A phenylalanine on a strand, with helices bearing both greasy and charged side chains around it, marks the site we are studying on our target, an endonuclease.

The target sequence: MKIKTKKITREGNFFRLEGSSELFDSPSEAIQAFKNTEKAKLKSKAKDGRRFWSHDLQMPFRSYWEIDIAELMTNEGIAWEYEPRRVYFRAEQESYLPDFYLPQYNCFIEVKGYFDMRSKKRCKLFKKYYGSKHGFFLIMEDELKLLRENPKLLYTYLEIAEKERERVEKQIQNRG

The starting minibinder, 64 residues long: MSEDEEKFFDNLEAIIKADMEIREKLAKEAKKAGDEKGEKIAKFIYEILSLLLAYVREYRLSQN

In silico complex, binder last:
Amino acid sequence: MKIKTKKITREGNFFRLEGSSELFDSPSEAIQAFKNTEKAKLKSKAKDGRRFWSHDLQMPFRSYWEIDIAELMTNEGIAWEYEPRRVYFRAEQESYLPDFYLPQYNCFIEVKGYFDMRSKKRCKLFKKYYGSKHGFFLIMEDELKLLRENPKLLYTYLEIAEKERERVEKQIQNRG
Amino acid sequence: MSEDEEKFFDNLEAIIKADMEIREKLAKEAKKAGDEKGEKIAKFIYEILSLLLAYVREYRLSQN
């Protein structure tokens, strides 16, 4: 029987795909599971651009930076949702899909290596319509570099986001 | 936000970023020289400047 030994190992009467806890009854099932995972990666890239795989999290992301942040949050015991919902700005005929939502902090996080004008517009629209209801924090290269050395800074970033949410909420109340 | 206010914040962010580059350079120089205290101080100031920059950025994103 020809097996791709890098990817499938025999464990007694079962077979394991490398990097997975799942056991298969046959090499064919393990190979098919591997092919399905690779097909899903390619389909995700073609459909929504999730080209990058996290071994530790067993899911695809749109960038290595998002993987770094997701793994950091997991290691800190912080629950997170990846691209949880697209929000729509009907008056502007625009939409935005935030990278992460942290339910424990009621905060969205955007991870952006290059902050172009379209990204800036979408973030501003999000904060315009939702900034009083949800925290928001933009992680760029400098924040990521610091987080790699000191993960506890994430809690400071979340506090900044909540303080800004509170400021916007009070600003709206004072206008009313 | 007015064009004058946008220019003010652009200049503020540029000043903060320029000082961050200086602190990063000082940290590297201190490390090469074996100056552990100097390296720690430069890294701490860099961290504070980064937090200030992040706050300014979050504030600007809330302005329409």

That phenylalanine is the target's F137, and the binder lays the second of its two helices against it. All structures and outcomes here are computed, and none has been confirmed by experiment.

## Trial 1

Binder M20 and Y46 both meet target D142, and Y46 also rests on L146. Binder N64 touches target K128, while K43 has no steady partner. In which direction does M20→L/K43→I/Y46→W/N64→R push predicted binding?

Result: Sharply downward. The binder has no reliable placement on the target, and we cannot single out a culprit.

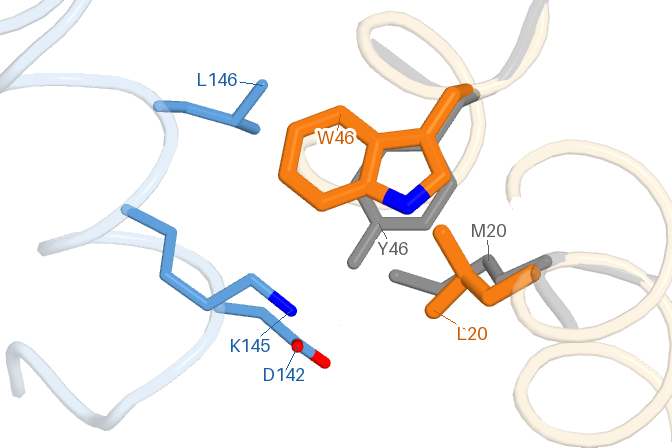
Y46→W and M20→L are overlaid on the earlier pose, with old side chains gray, new ones orange, and target D142, K145 and L146 blue. Here and below, any dashes link polar atoms that lie close in one sampled model; only those that persist from model to model count as bonds in the text.

## Trial 2

Binder R57 forms a salt bridge with target E143, lies against M140 and hydrogen-bonds to the backbone of L138. Tighter or looser binding after R57→L?

Result: Far looser, by prediction, with no settled pose. Leucine offers neither charge nor side-chain hydrogen bonds, which probably matter here.

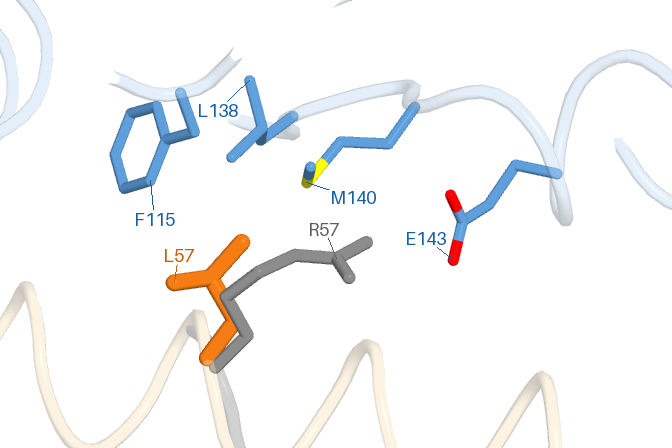
R57→L is overlaid on the earlier pose beside target L138, M140 and E143.

## Trial 3

E24, on the binder's first helix, pairs with target K145. Can you tell me whether the E24→D variant gains or loses affinity?

Result: It gains predicted affinity, and we keep D24. The shorter acid loses the salt bridge, while elsewhere binder R60 no longer sits near the like charge of target K120. That relief may help, but the local contacts don't explain the gain.

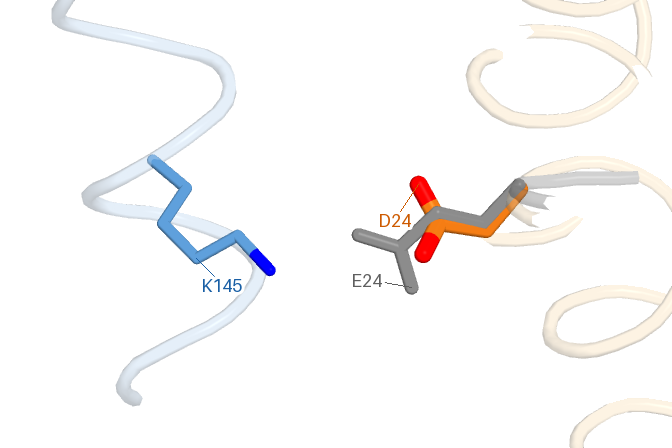
E24→D is shown with target K145.

## Trial 4

Binder Y46 rests on target L146, L51 on target L153, T156 and Y157, and Y59 on target R167. Binder K7 has no regular contact. Which way does K7→Q/Y46→E/L51→F/Y59→F move modelled binding?

Result: Upward, and all four edits carry forward. E46 keeps its packing and pairs with target K145, F51 extends to target I160, F59 stays on R167, and Q7 remains free. Binder E6 and D24 gain salt bridges to target K124 and K145, though D24 also nears the acidic E149. Fuller packing and better charge pairing plausibly share the credit.

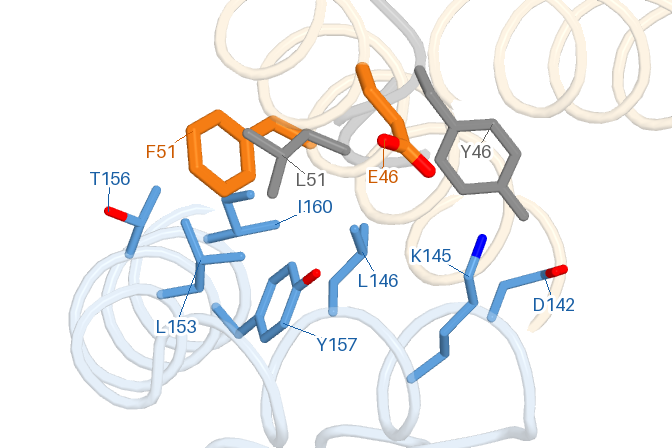
L51→F and Y46→E appear with target K145, L146, L153, Y157 and I160.

## Trial 5

Binder D24 pairs with target K145, and R57 with target E143. F51 covers the patch around target Y157, and S62 hydrogen-bonds to target K127 and E164. Tighter or looser after D24→L/F51→Y/R57→K/S62→Q?

Result: Much looser in the prediction, which finds no dependable pose. Disrupted polar contacts could be responsible, but the edits cannot be separated.

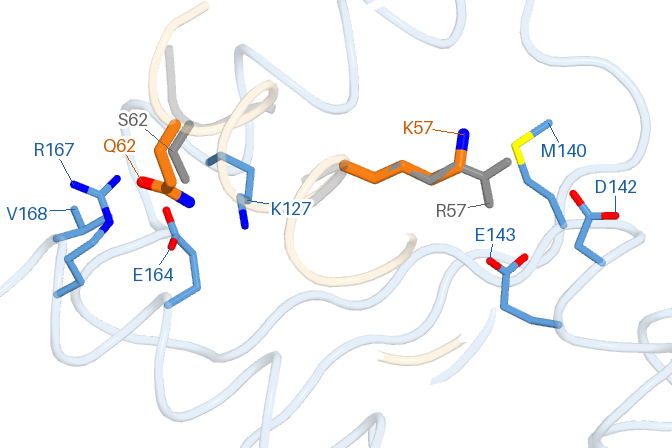
S62→Q and R57→K are overlaid on the earlier pose near target K127, M140, E143 and E164.

## Trial 6

Binder A54 nestles against target F137 and I160. K17 and M20 only graze target D142, and R60 brushes target K124. In which direction does K17→R/M20→Y/A54→L/R60→G push computed binding?

Result: Steeply downward, leaving the placement uncertain. Leucine may be too bulky for alanine's space, although the other edits could contribute.

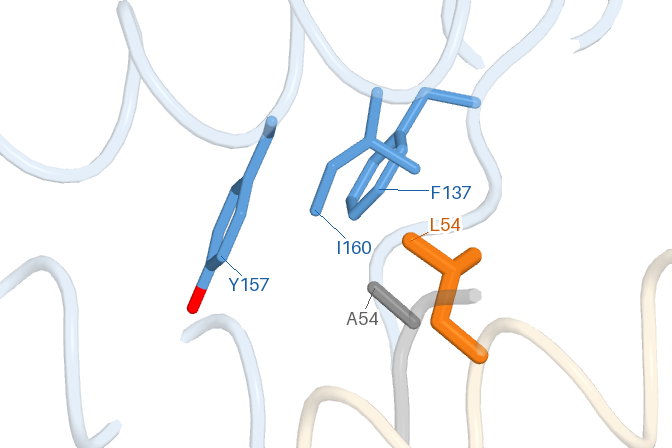
A54→L appears among target F137, Y157 and I160.

## Trial 7

Take binder K17 alone, with its faint touch on target D142. Tighter or looser after K17→S?

Result: Predicted binding is far looser, with no convincing pose. So slight a contact hardly explains this, though longer-range charge attraction might be involved.

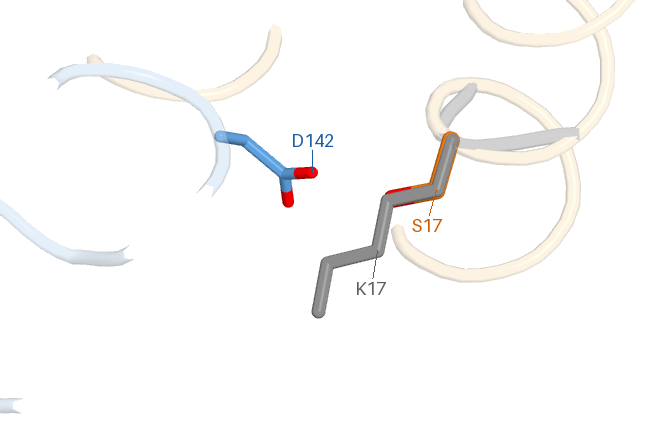
K17→S is overlaid on the earlier pose near target D142.

## Trial 8

E6, early in the binder's first helix, forms a salt bridge with target K124. Does the E6→I variant gain or lose affinity?

Result: It loses modelled affinity. The binder still docks, but I6 finds no lasting partner, suggesting that the bridge is a useful support.

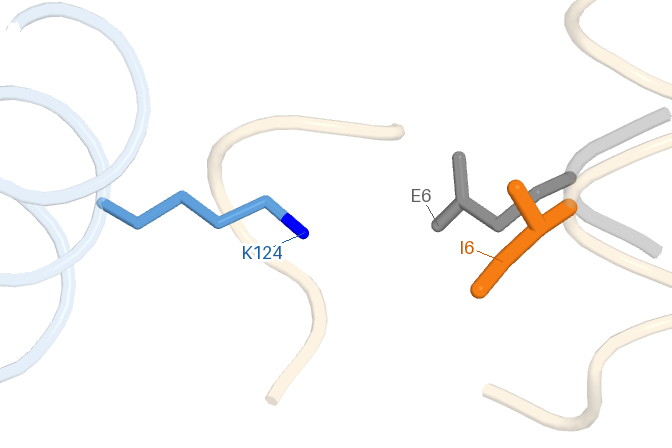
E6→I is shown with target K124.

## Trial 9

Binder E47 hydrogen-bonds to target N150, and L53 skims target D142 and E143. L61 lies against target F115, K127 and F136, while S62 bonds to target K127 and E164. Where does E47→R/L53→K/L61→K/S62→N send predicted binding?

Result: Far downward, and no clear pose emerges. A lysine among aromatic rings and beside target K127 is one suspect, but nothing isolates it.

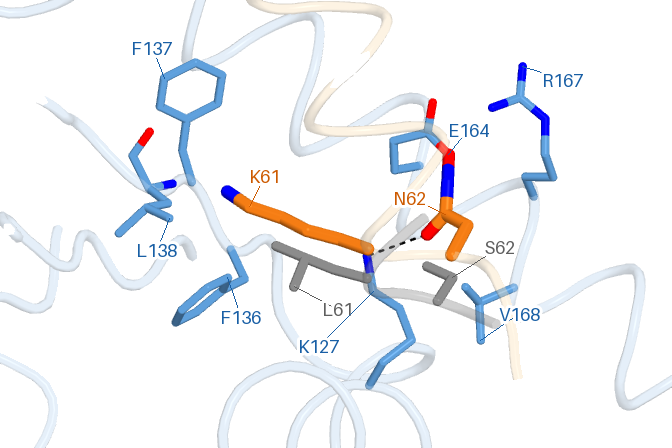
L61→K and S62→N appear with target K127, F136 and E164.

## Trial 10

Binder F59 leans on target R167. Tighter or looser binding after F59→D puts an acid there?

Result: Much looser, as computed, with no trustworthy placement. A broad ring lying against the arginine probably provides packing that a short acid cannot replace, despite its complementary charge.

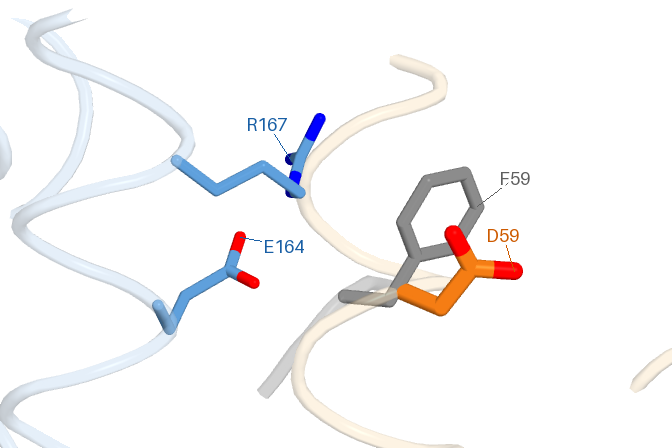
F59→D is overlaid on the earlier pose beside target E164 and R167.

## Trial 11

In the best design so far, R57 still touches target M140 and pairs with E143. Would you say the R57→Y variant gains or loses affinity?

Result: It loses a great deal of predicted affinity, along with any defined pose. Neither tyrosine nor leucine substitutes, which points to arginine's charge and reach.

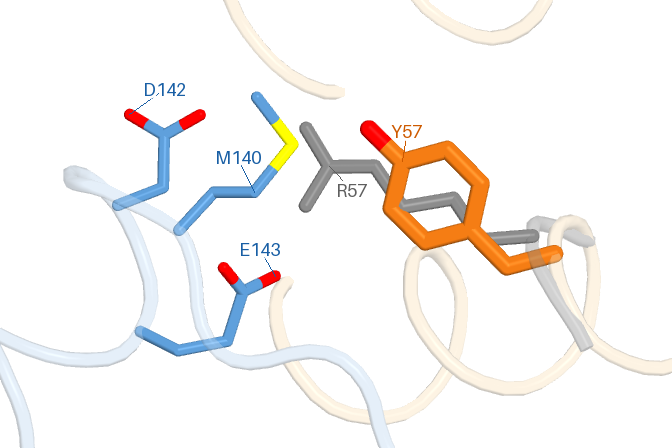
R57→Y is overlaid on the earlier pose near target M140, D142 and E143.

## Trial 12

Binder E58 pairs with target K127 and lies against F137 and E164. Y55 touches target I160, F59 meets target R167, and R60 grazes target K124. Which way does Y55→E/E58→S/F59→Y/R60→E push modelled binding?

Result: Downward. Binder E60 and D10 gain salt bridges to target K120, and E55 still touches I160. However, S58 leaves F137 while hydrogen-bonding to K127, and Y59 slips off R167. Lost packing may outweigh the new charge pairs.

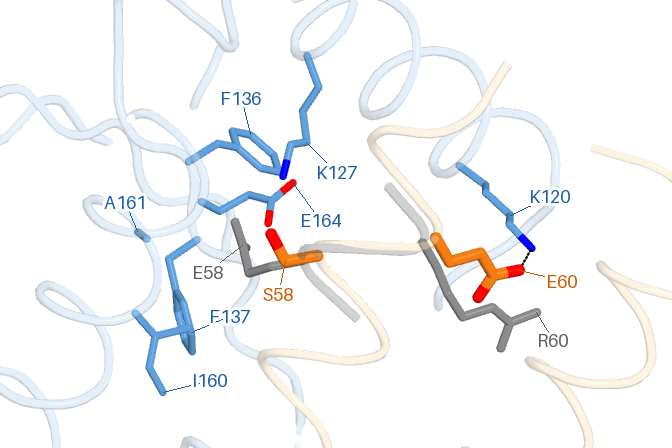
E58→S and R60→E appear with target K120, K127, F137 and E164.

## Trial 13

Binder E46 pairs with target K145, and F51 spans target L153, T156, Y157 and I160. F59 rests on target R167, and K17 brushes target D142. Tighter or looser after K17→R/E46→Y/F51→L/F59→Y?

Result: Looser, by prediction. Y46 trades the salt bridge for a hydrogen bond to D142, L51 gives up L153 and I160, Y59 keeps R167, and R17 has no stable partner. The bridges from binder E6 and D24 also vanish. This largely undoes trial 4, supporting the value of its interface edits as a group.

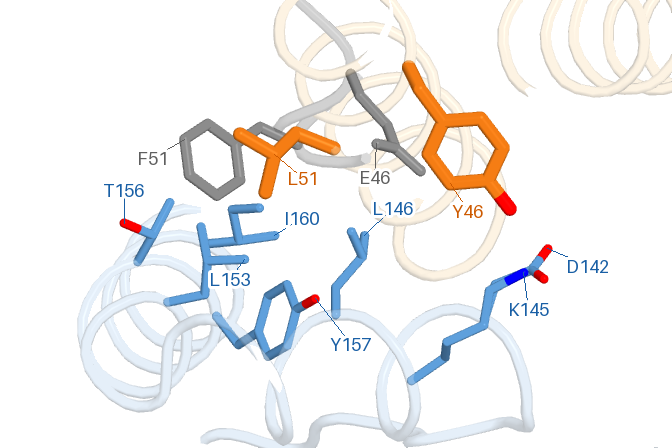
F51→L and E46→Y appear with target D142, K145, L153 and I160.

## Trial 14

Binder A54 sets its methyl group against target F137 and I160. Can you tell me whether A54→G gains or loses affinity?

Result: It loses heavily in computed affinity, and the pose becomes unreliable. Glycine removes the methyl and tends to destabilize helices, and either effect could be responsible.

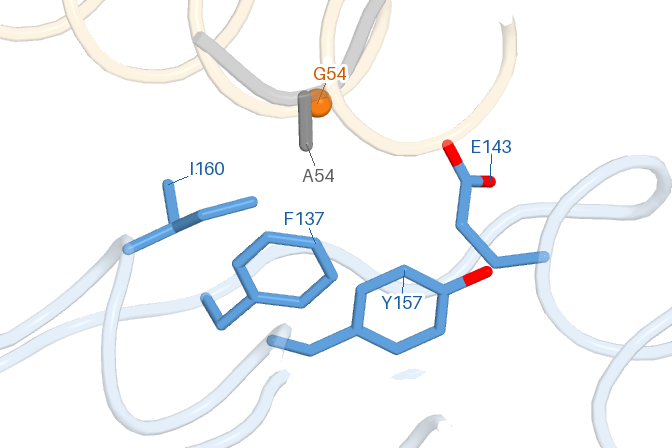
A54→G appears among target F137, Y157 and I160.

## Trial 15

Binder E58 holds its salt bridge to target K127 while pressed against F137 and E164. In which direction does E58→L push predicted binding?

Result: Upward, and we keep L58. The bridge goes, but leucine contacts target F136, F137, I160 and E164, and binder L61 picks up target C123. This largely nonpolar spot seems to suit a hydrocarbon better than an acid.

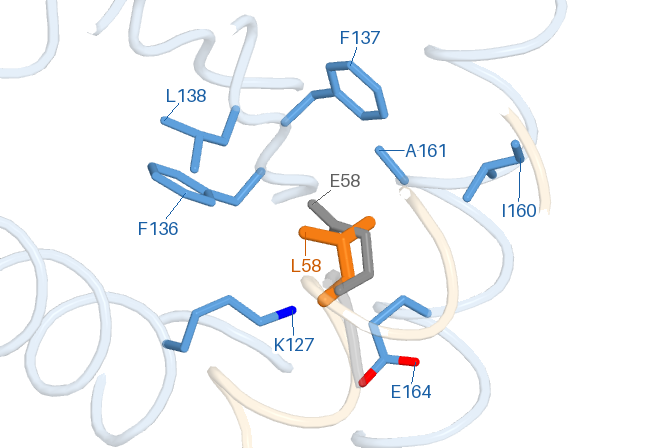
E58→L appears with target K127, F136, F137, I160 and E164.

## Trial 16

Binder K43 pairs with target E149 but also sits near the like charge of K145. Tighter or looser after K43→A?

Result: Far looser in the prediction, with no secure placement. The salt bridge probably contributes more than the repulsion costs.

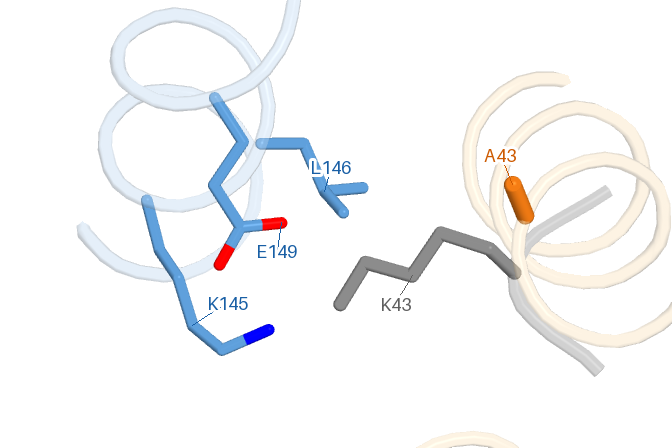
K43→A is overlaid on the earlier pose beside target K145, L146 and E149.

## What the target asks of a binder

The best design overall comes from trial 15. It carries K7→Q/E24→D/Y46→E/L51→F/E58→L/Y59→F and is predicted to bind far better than the start.

Its sequence: MSEDEEQFFDNLEAIIKADMEIRDKLAKEAKKAGDEKGEKIAKFIEEILSFLLAYVRLFRLSQN

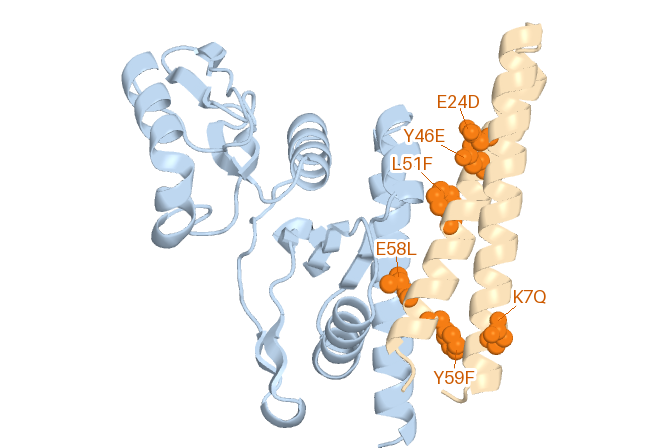
The whole final complex shows the target in pale blue, the binder in pale orange, and side chains that differ from the start as orange spheres.

The predictions favor a nonpolar face on the binder's second helix: F51 over target L153, Y157 and I160, a small A54 against target F137, L58 and L61 by target F136, and a ring at 59 against target R167. Single edits support the choices at 54, 58 and 59, whereas 51 and 61 are tested only in combination.

Around that face, they favor complementary charges, with binder R57 meeting target D142 and E143, K43 meeting target E149, and E6 meeting target K124. Acids at binder positions 24 and 46 face target K145, and binder K17 seems worth keeping although its role is unclear.

They argue against an uncharged residue at 57, alanine at 43, an acid at 59, and glycine or possibly bulk at 54. Nor is every salt bridge worth preserving: at 58, they prefer hydrophobic packing.